Biochemist: The target is an RNA-binding S4 domain-containing protein from Enterobacterales: MKEKPTETVRLDKWLWAARFYKTRALAREMIEGGKVHYNGQRSKPGKIVELDAMLTLRQGNDERTVRIIGITEQRRPASEAVNLYEETAESIEKREKNGPGAQNERPDHAAP

The starting antibody Fv is: VH: EVQLVQSGAEVKKPGASVKVSCKASGFLITERLIHWVRQRPGQGLEWIGWILARISETMFDPKFQGKARITVDASISTAYLELSRLRSDDTAVYYCSRLINGYWGQGTLVTVSS VL: AVVMTQTPLSLPVTLGQPASISCKSSQSIGSKNSINGPNWFQQRPGQSPKRLIYLISNRASGVPDRFSGSGSGTDFTLKISRVEAEDLGVYYCWQFHDDQVTFGQGTKLEIK

Predicted structure:
């Protein structure tokens, strides 16, 4: 008797499906280059993603920490892709402080 | 902490328009879908539409197309629902929400009466 | 659009006893490799809805383990193993498909 395999999605494919990277090849490159951590550890492109796993990843100059809350193997429109993850409040605060929109962040100079 | 805080109750006459606001904190309003949902007295939830401001995209339930307008002012982290040509059966509590994430505004009662 | 049909619409219960709510979709939506749902909201009297179950069977943070979700294909169930007074209110199943959201009609859980 053959048991049907549980549908599984590789980390490289999930990152592409969720629109974190424009191509699957770029997703693999970023994983292999240590720019993507899975549950706090370096990972491989073939890692099977799980609900509630935590990813820390780079997108250009931004770093995001997200929880996986949906899994698909197909690259989805942006309106669906944003439903695949939840970014942590700390990650959002960090990006707002150091990225676009943080242009007036006062440096540590001469504060009273 | 994620919060969605809505504007106060409105009383309108039939034929008027209303604009309800939803101020977001704890996330970047442009990066997530903001949904609008209404609940008429004693009735269930009705989905109106969503906006994803990062890509300037909206979607509506067909019965609200042309009646509802959804916008975002990113500079003040605020989404808006505007309803035109109000009728008495538009009387409802209107919610903004990040549905899949489970965050809801407190609701805004819009009463339409002559 | 996907129609979500809940039964019953009114569910009288005795505190301490189990409760079961059915949700049927007009087309197949449930799978592990899916972002469509169904999901369940709880709405207590006078309050905004709150997330209860997402993606068929995953309890939202802070939701007691007496709540469970199950199902596949077009047939889904929310169960409460032992109803408590704070569980009274209205329960909605809902889903996201083709950029559209649809809600079930709601099931009012009330004291017998």

Where do they meet?

Structural biologist: Around the target's A78–L84 and I92–E96 helices and nearby strand residues D52, R64 and E86. Every structure and outcome here is a computed prediction, not a measurement. Binder residues carry VH or VL, numbered sequentially along each chain; all others are the target's.

Biochemist: VH L33 rests against S79, VH I55 grazes A78, and VL F96 grazes S79 and N83. Does VH L33Y/I55V with VL F96S damage binding?

Structural biologist: It does; predicted binding suffers badly. No reliable pose emerges, and the three mutations can't be separated.

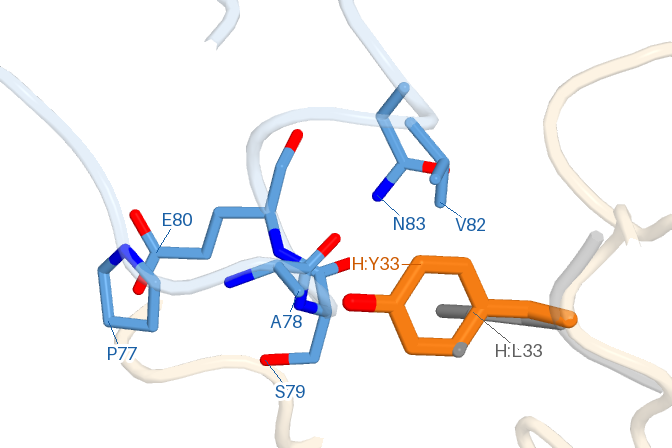
VH L33Y overlaid on the earlier pose near S79, V82 and N83, with the old side chain gray, the new orange and target residues blue. The close-ups each come from a single predicted structure, whose polar contacts are dashed; the discussion ignores those that don't recur across predictions.

Biochemist: What would you expect from VH L33N alone, replacing that leucine against S79?

Structural biologist: Expect much weaker binding, again without a credible pose. The helix probably needs a compact, nonpolar partner here.

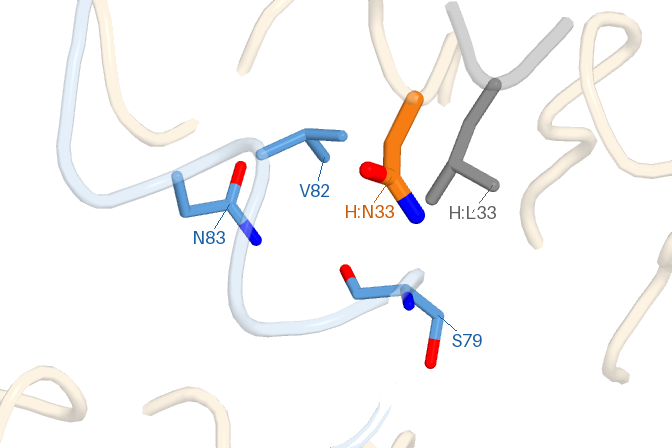
VH L33N near S79, V82 and N83.

Biochemist: VH G26 brushes I92, VL N33 hydrogen-bonds to E7 and the E73 backbone, and VL N58 brushes L51. Is VH G26Y with VL N33D/N58V likely to strengthen binding?

Structural biologist: No, it probably weakens it. The pose moves and the VL N33 hydrogen bonds vanish. Aspartate may be unwelcome near two glutamates, but it isn't isolated.

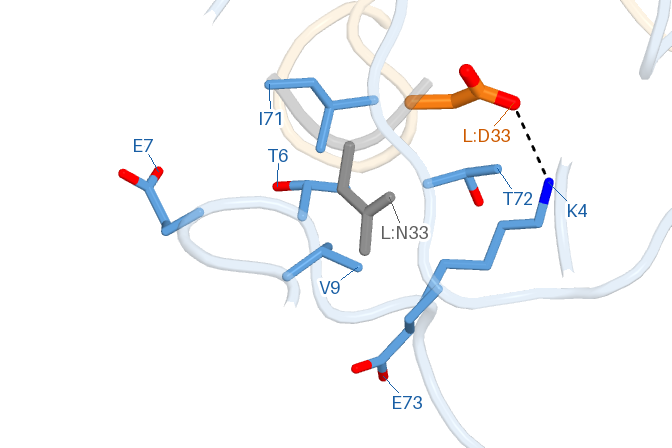
VL N33D near E7, I71 and E73.

Biochemist: Is VL N33H, changing only that partner of E7 and E73, a better binder?

Structural biologist: No, they're predicted to be on par. Histidine lies against E7, I71 and E73, so those hydrogen bonds seem replaceable.

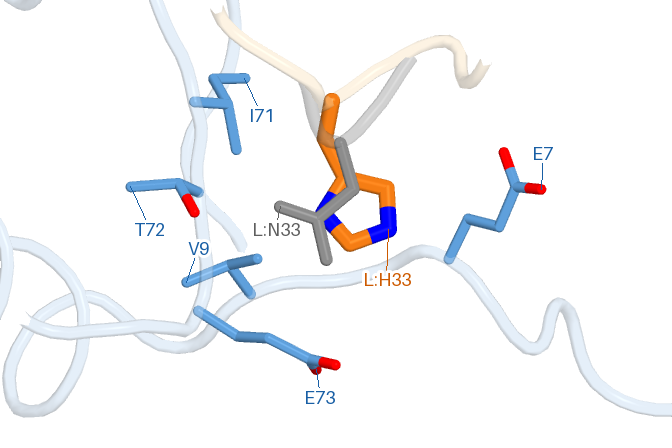
VL N33H near E7, I71 and E73.

Biochemist: VL N58, in CDR-L2, only skims L51. Is VL N58R worth pursuing?

Structural biologist: Yes, it's predicted to bind better and becomes the current lead. Arginine reaches along L51 to form a salt bridge with D52, apparently outweighing VL Y54's lost hydrogen bond to that aspartate.

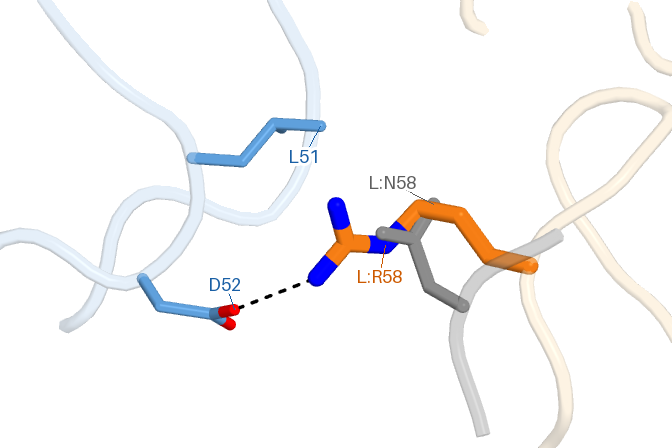
VL N58R beside L51 and D52.

Biochemist: VH R32 hydrogen-bonds to the V82 and Y85 backbones, VH L33 meets S79, and VL R58 pairs with D52. Assess whether VH R32K/L33Y with VL R58Y harms binding.

Structural biologist: It does, severely, in the prediction; no dependable pose remains. VH L33Y recurs from an earlier collapse, making it a suspect, though unproven.

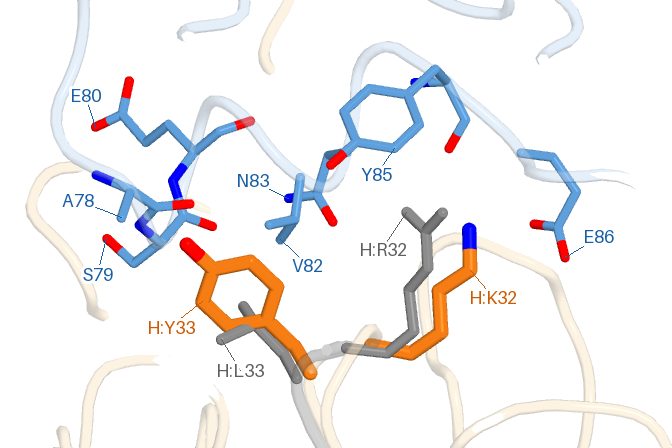
VH R32K/L33Y overlaid on the earlier pose near S79, V82 and Y85.

Biochemist: VH L28, in CDR-H1, leans on I92 and E96. What should VH L28F do?

Structural biologist: Expect stronger binding; it joins VL N58R in the current lead. The ring covers I92, R95 and E96, probably burying more helix surface. At E86, VH Y103 gains a hydrogen bond while VH R98 and VH N101 lose their bonds.

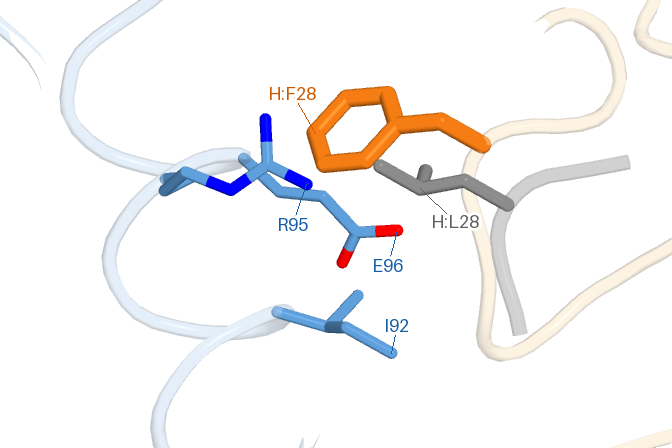
VH L28F against I92, R95 and E96.

Biochemist: VH L52, in CDR-H2, sits against A78. Is VH L52H likely to help?

Structural biologist: No, it probably weakens binding. Histidine still contacts A78, but a polar ring may suit alanine's methyl group less well.

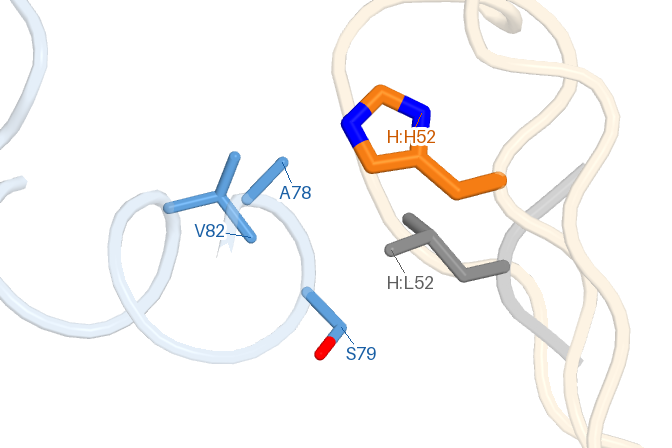
VH L52H near A78, S79 and V82.

Biochemist: Does VH L52D, at the same A78 contact, beat the current lead?

Structural biologist: No, it's predicted to be a far poorer binder. Aspartate hardly reaches A78. Both substitutions suggest this spot prefers a hydrophobic side chain.

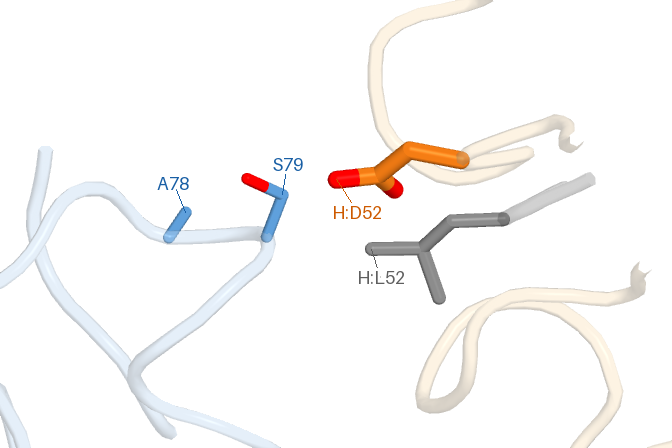
VH L52D near A78 and S79.

Biochemist: Framework residue VL Y54 now only grazes D52. Is VL Y54K worth pursuing?

Structural biologist: Not for binding, which is predicted to be unchanged. Lysine finds no lasting partner, and VL L55 leaves L51. A nearby opposite charge doesn't guarantee a salt bridge.

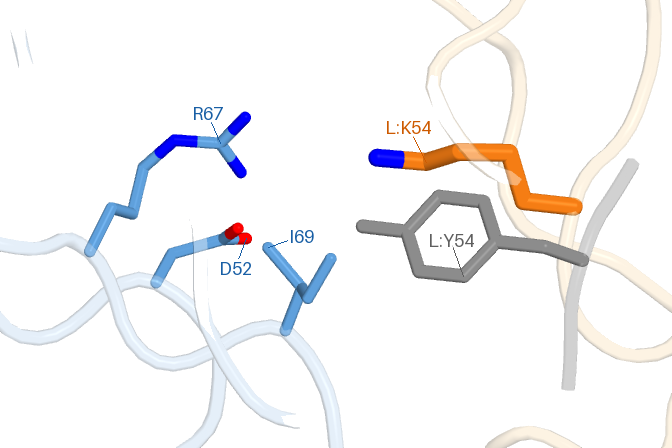
VL Y54K near D52, R67 and I69.

Biochemist: VH E31 forms salt bridges with R64 and R95, close to E87; VL S31 and VL G37 have no stable contacts. Does VH E31Y with VL S31G/G37R damage binding?

Structural biologist: It does; predicted binding drops steeply. Tyrosine hydrogen-bonds to R95 and E96, and VL R37 pairs with E7, but the pose shifts and VH F28 leaves R95 and E96. Losing the glutamate's bridges may contribute.

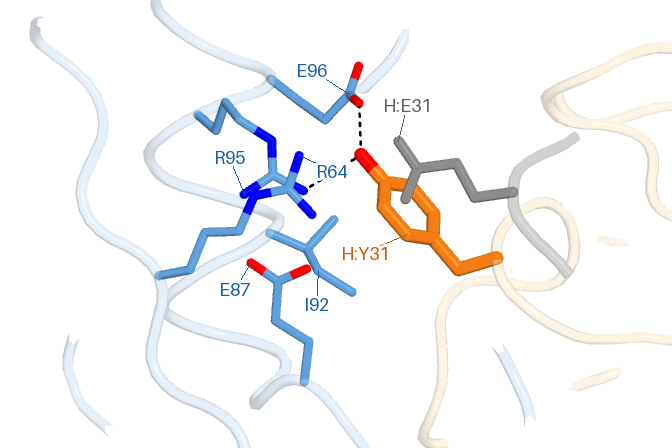
VH E31Y near R64, I92, R95 and E96.

Biochemist: VH F28 covers I92, R95 and E96, VH Y103 hydrogen-bonds to E86, and VL S31 has no regular partner. What would you expect from VH F28E/Y103R with VL S31L?

Structural biologist: Much weaker binding, likely. Glutamate just skims I92, and neither other new residue holds a contact. Losing the ring is one plausible cause.

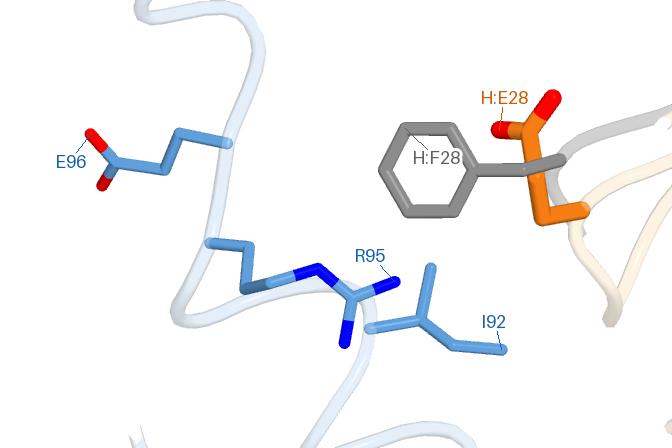
VH F28E near I92, R95 and E96.

Biochemist: Is VH E31S alone, replacing the partner of R64 and R95, likely to strengthen binding?

Structural biologist: No, it probably weakens it greatly. Serine loses both salt bridges and merely brushes V82. Pairing with those arginines seems to outweigh any repulsion from E87.

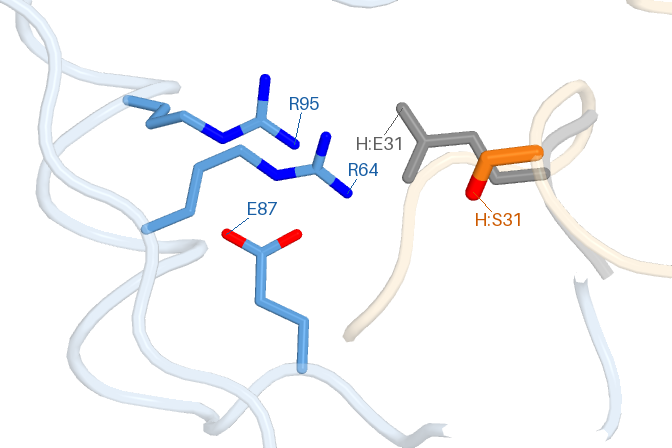
VH E31S near R64, E87 and R95.

Biochemist: VH F28 lies on the I92 helix, while VL G30 and VL S34 lack lasting contacts. Is VH F28N with VL G30V/S34T a better binder?

Structural biologist: No, it's predicted to be far poorer. The pose changes, asparagine only grazes E96, and threonine brushes I71 and T72. This again fits a need for hydrophobic bulk at VH 28, without isolating it.

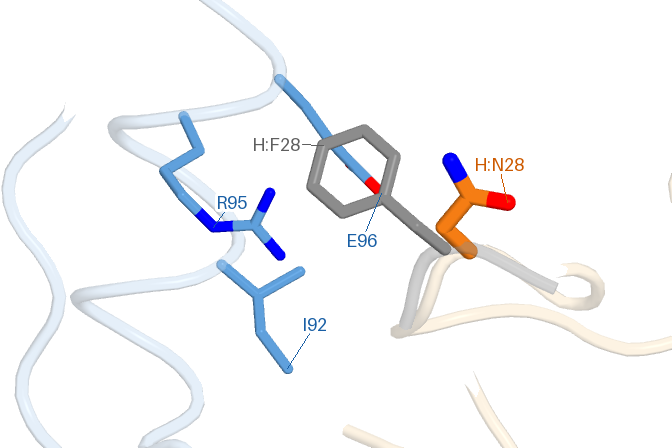
VH F28N near I92, R95 and E96.

Biochemist: VH R32 bonds to the V82 and Y85 backbones, VH N101 skims I69 and E86, and VL N33 has by now lost its contacts. Is VH R32K/N101R with VL N33K worth pursuing?

Structural biologist: Yes, predicted binding improves, and all three enter the current lead. In a shifted pose, VH K32 keeps the backbone bonds, VH R101 and VH R98 both form salt bridges with E86, and VL K33 brushes E3. Charge pairing at E86 may explain it, but no single mutation can take credit.

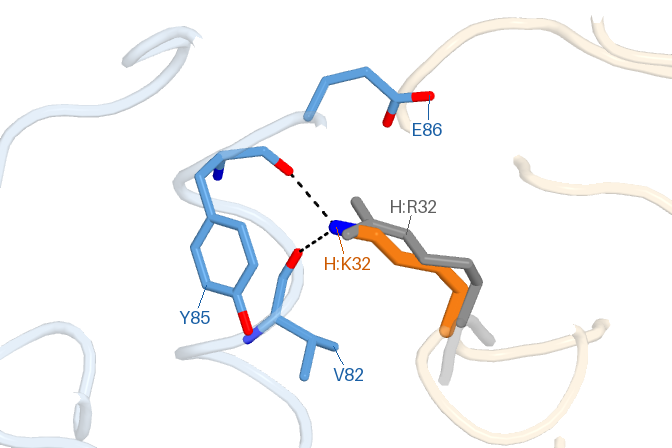
VH R32K beside V82, Y85 and E86.

Biochemist: VH Y103 now only brushes E86. Assess whether VH Y103F hurts binding.

Structural biologist: It doesn't; predicted binding is stable. Phenylalanine makes no persistent contact, and the hydroxyl seems dispensable with two arginines holding E86.

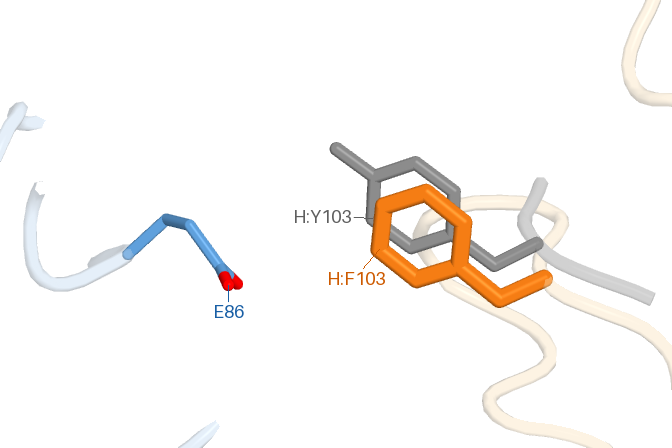
VH Y103F near E86.

Biochemist: VH I100, in CDR-H3, presses against N83. What would you expect from VH I100N?

Structural biologist: Weaker binding, likely. Asparagine still meets N83, but the pose shifts, VH L33 leaves V82, and VL N36 loses its hydrogen bond to N83. Isoleucine's shape may hold these neighbors in place.

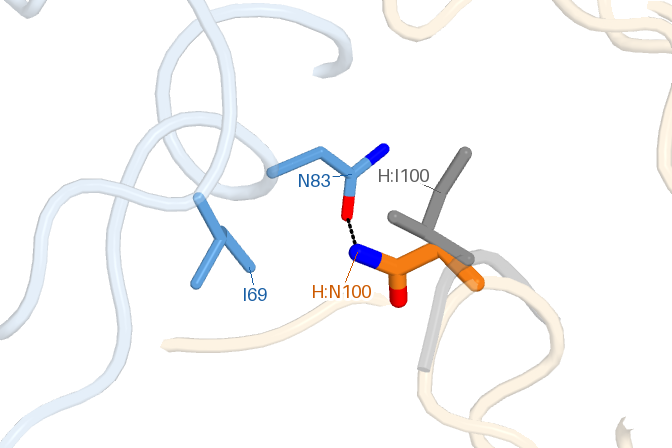
VH I100N near I69 and N83.

Biochemist: Which design comes out best overall?

Structural biologist: The one carrying VH L28F/R32K/N101R and VL N33K/N58R, with a confidently modelled interface and far better predicted binding than the start: VH: EVQLVQSGAEVKKPGASVKVSCKASGFFITEKLIHWVRQRPGQGLEWIGWILARISETMFDPKFQGKARITVDASISTAYLELSRLRSDDTAVYYCSRLIRGYWGQGTLVTVSS VL: AVVMTQTPLSLPVTLGQPASISCKSSQSIGSKKSINGPNWFQQRPGQSPKRLIYLISRRASGVPDRFSGSGSGTDFTLKISRVEAEDLGVYYCWQFHDDQVTFGQGTKLEIK

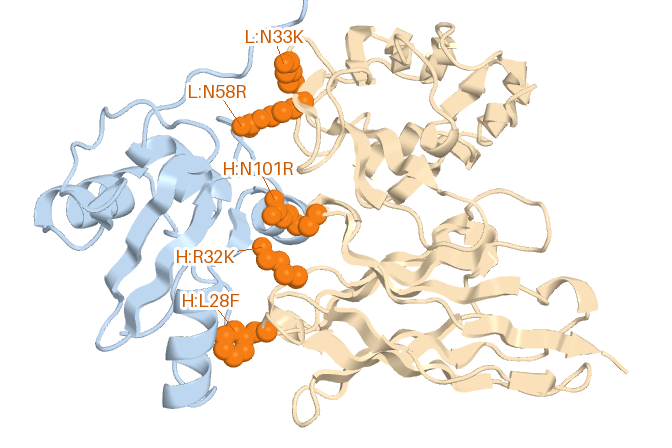
The whole final complex, with the target pale blue, the binder pale orange and side chains that differ from the start as orange spheres.

Biochemist: So what does this target want?

Structural biologist: The predictions favor hydrophobic side chains along the A78–L84 helix: leucines at VH 33 and VH 52 against A78, S79 and V82, and isoleucine at VH 100 against N83. They favor an aromatic ring at VH 28 over I92, R95 and E96, and a long basic residue at VH 32 for the V82 and Y85 backbones. Charges should pair directly: glutamate at VH 31 with R64 and R95, arginine at VL 58 with D52, and probably arginines at VH 98 and VH 101 with E86. VL 33, VL 54 and VH 103 tolerate some change. The predictions argue against making the hydrophobic positions polar or giving up the VH E31 salt bridges.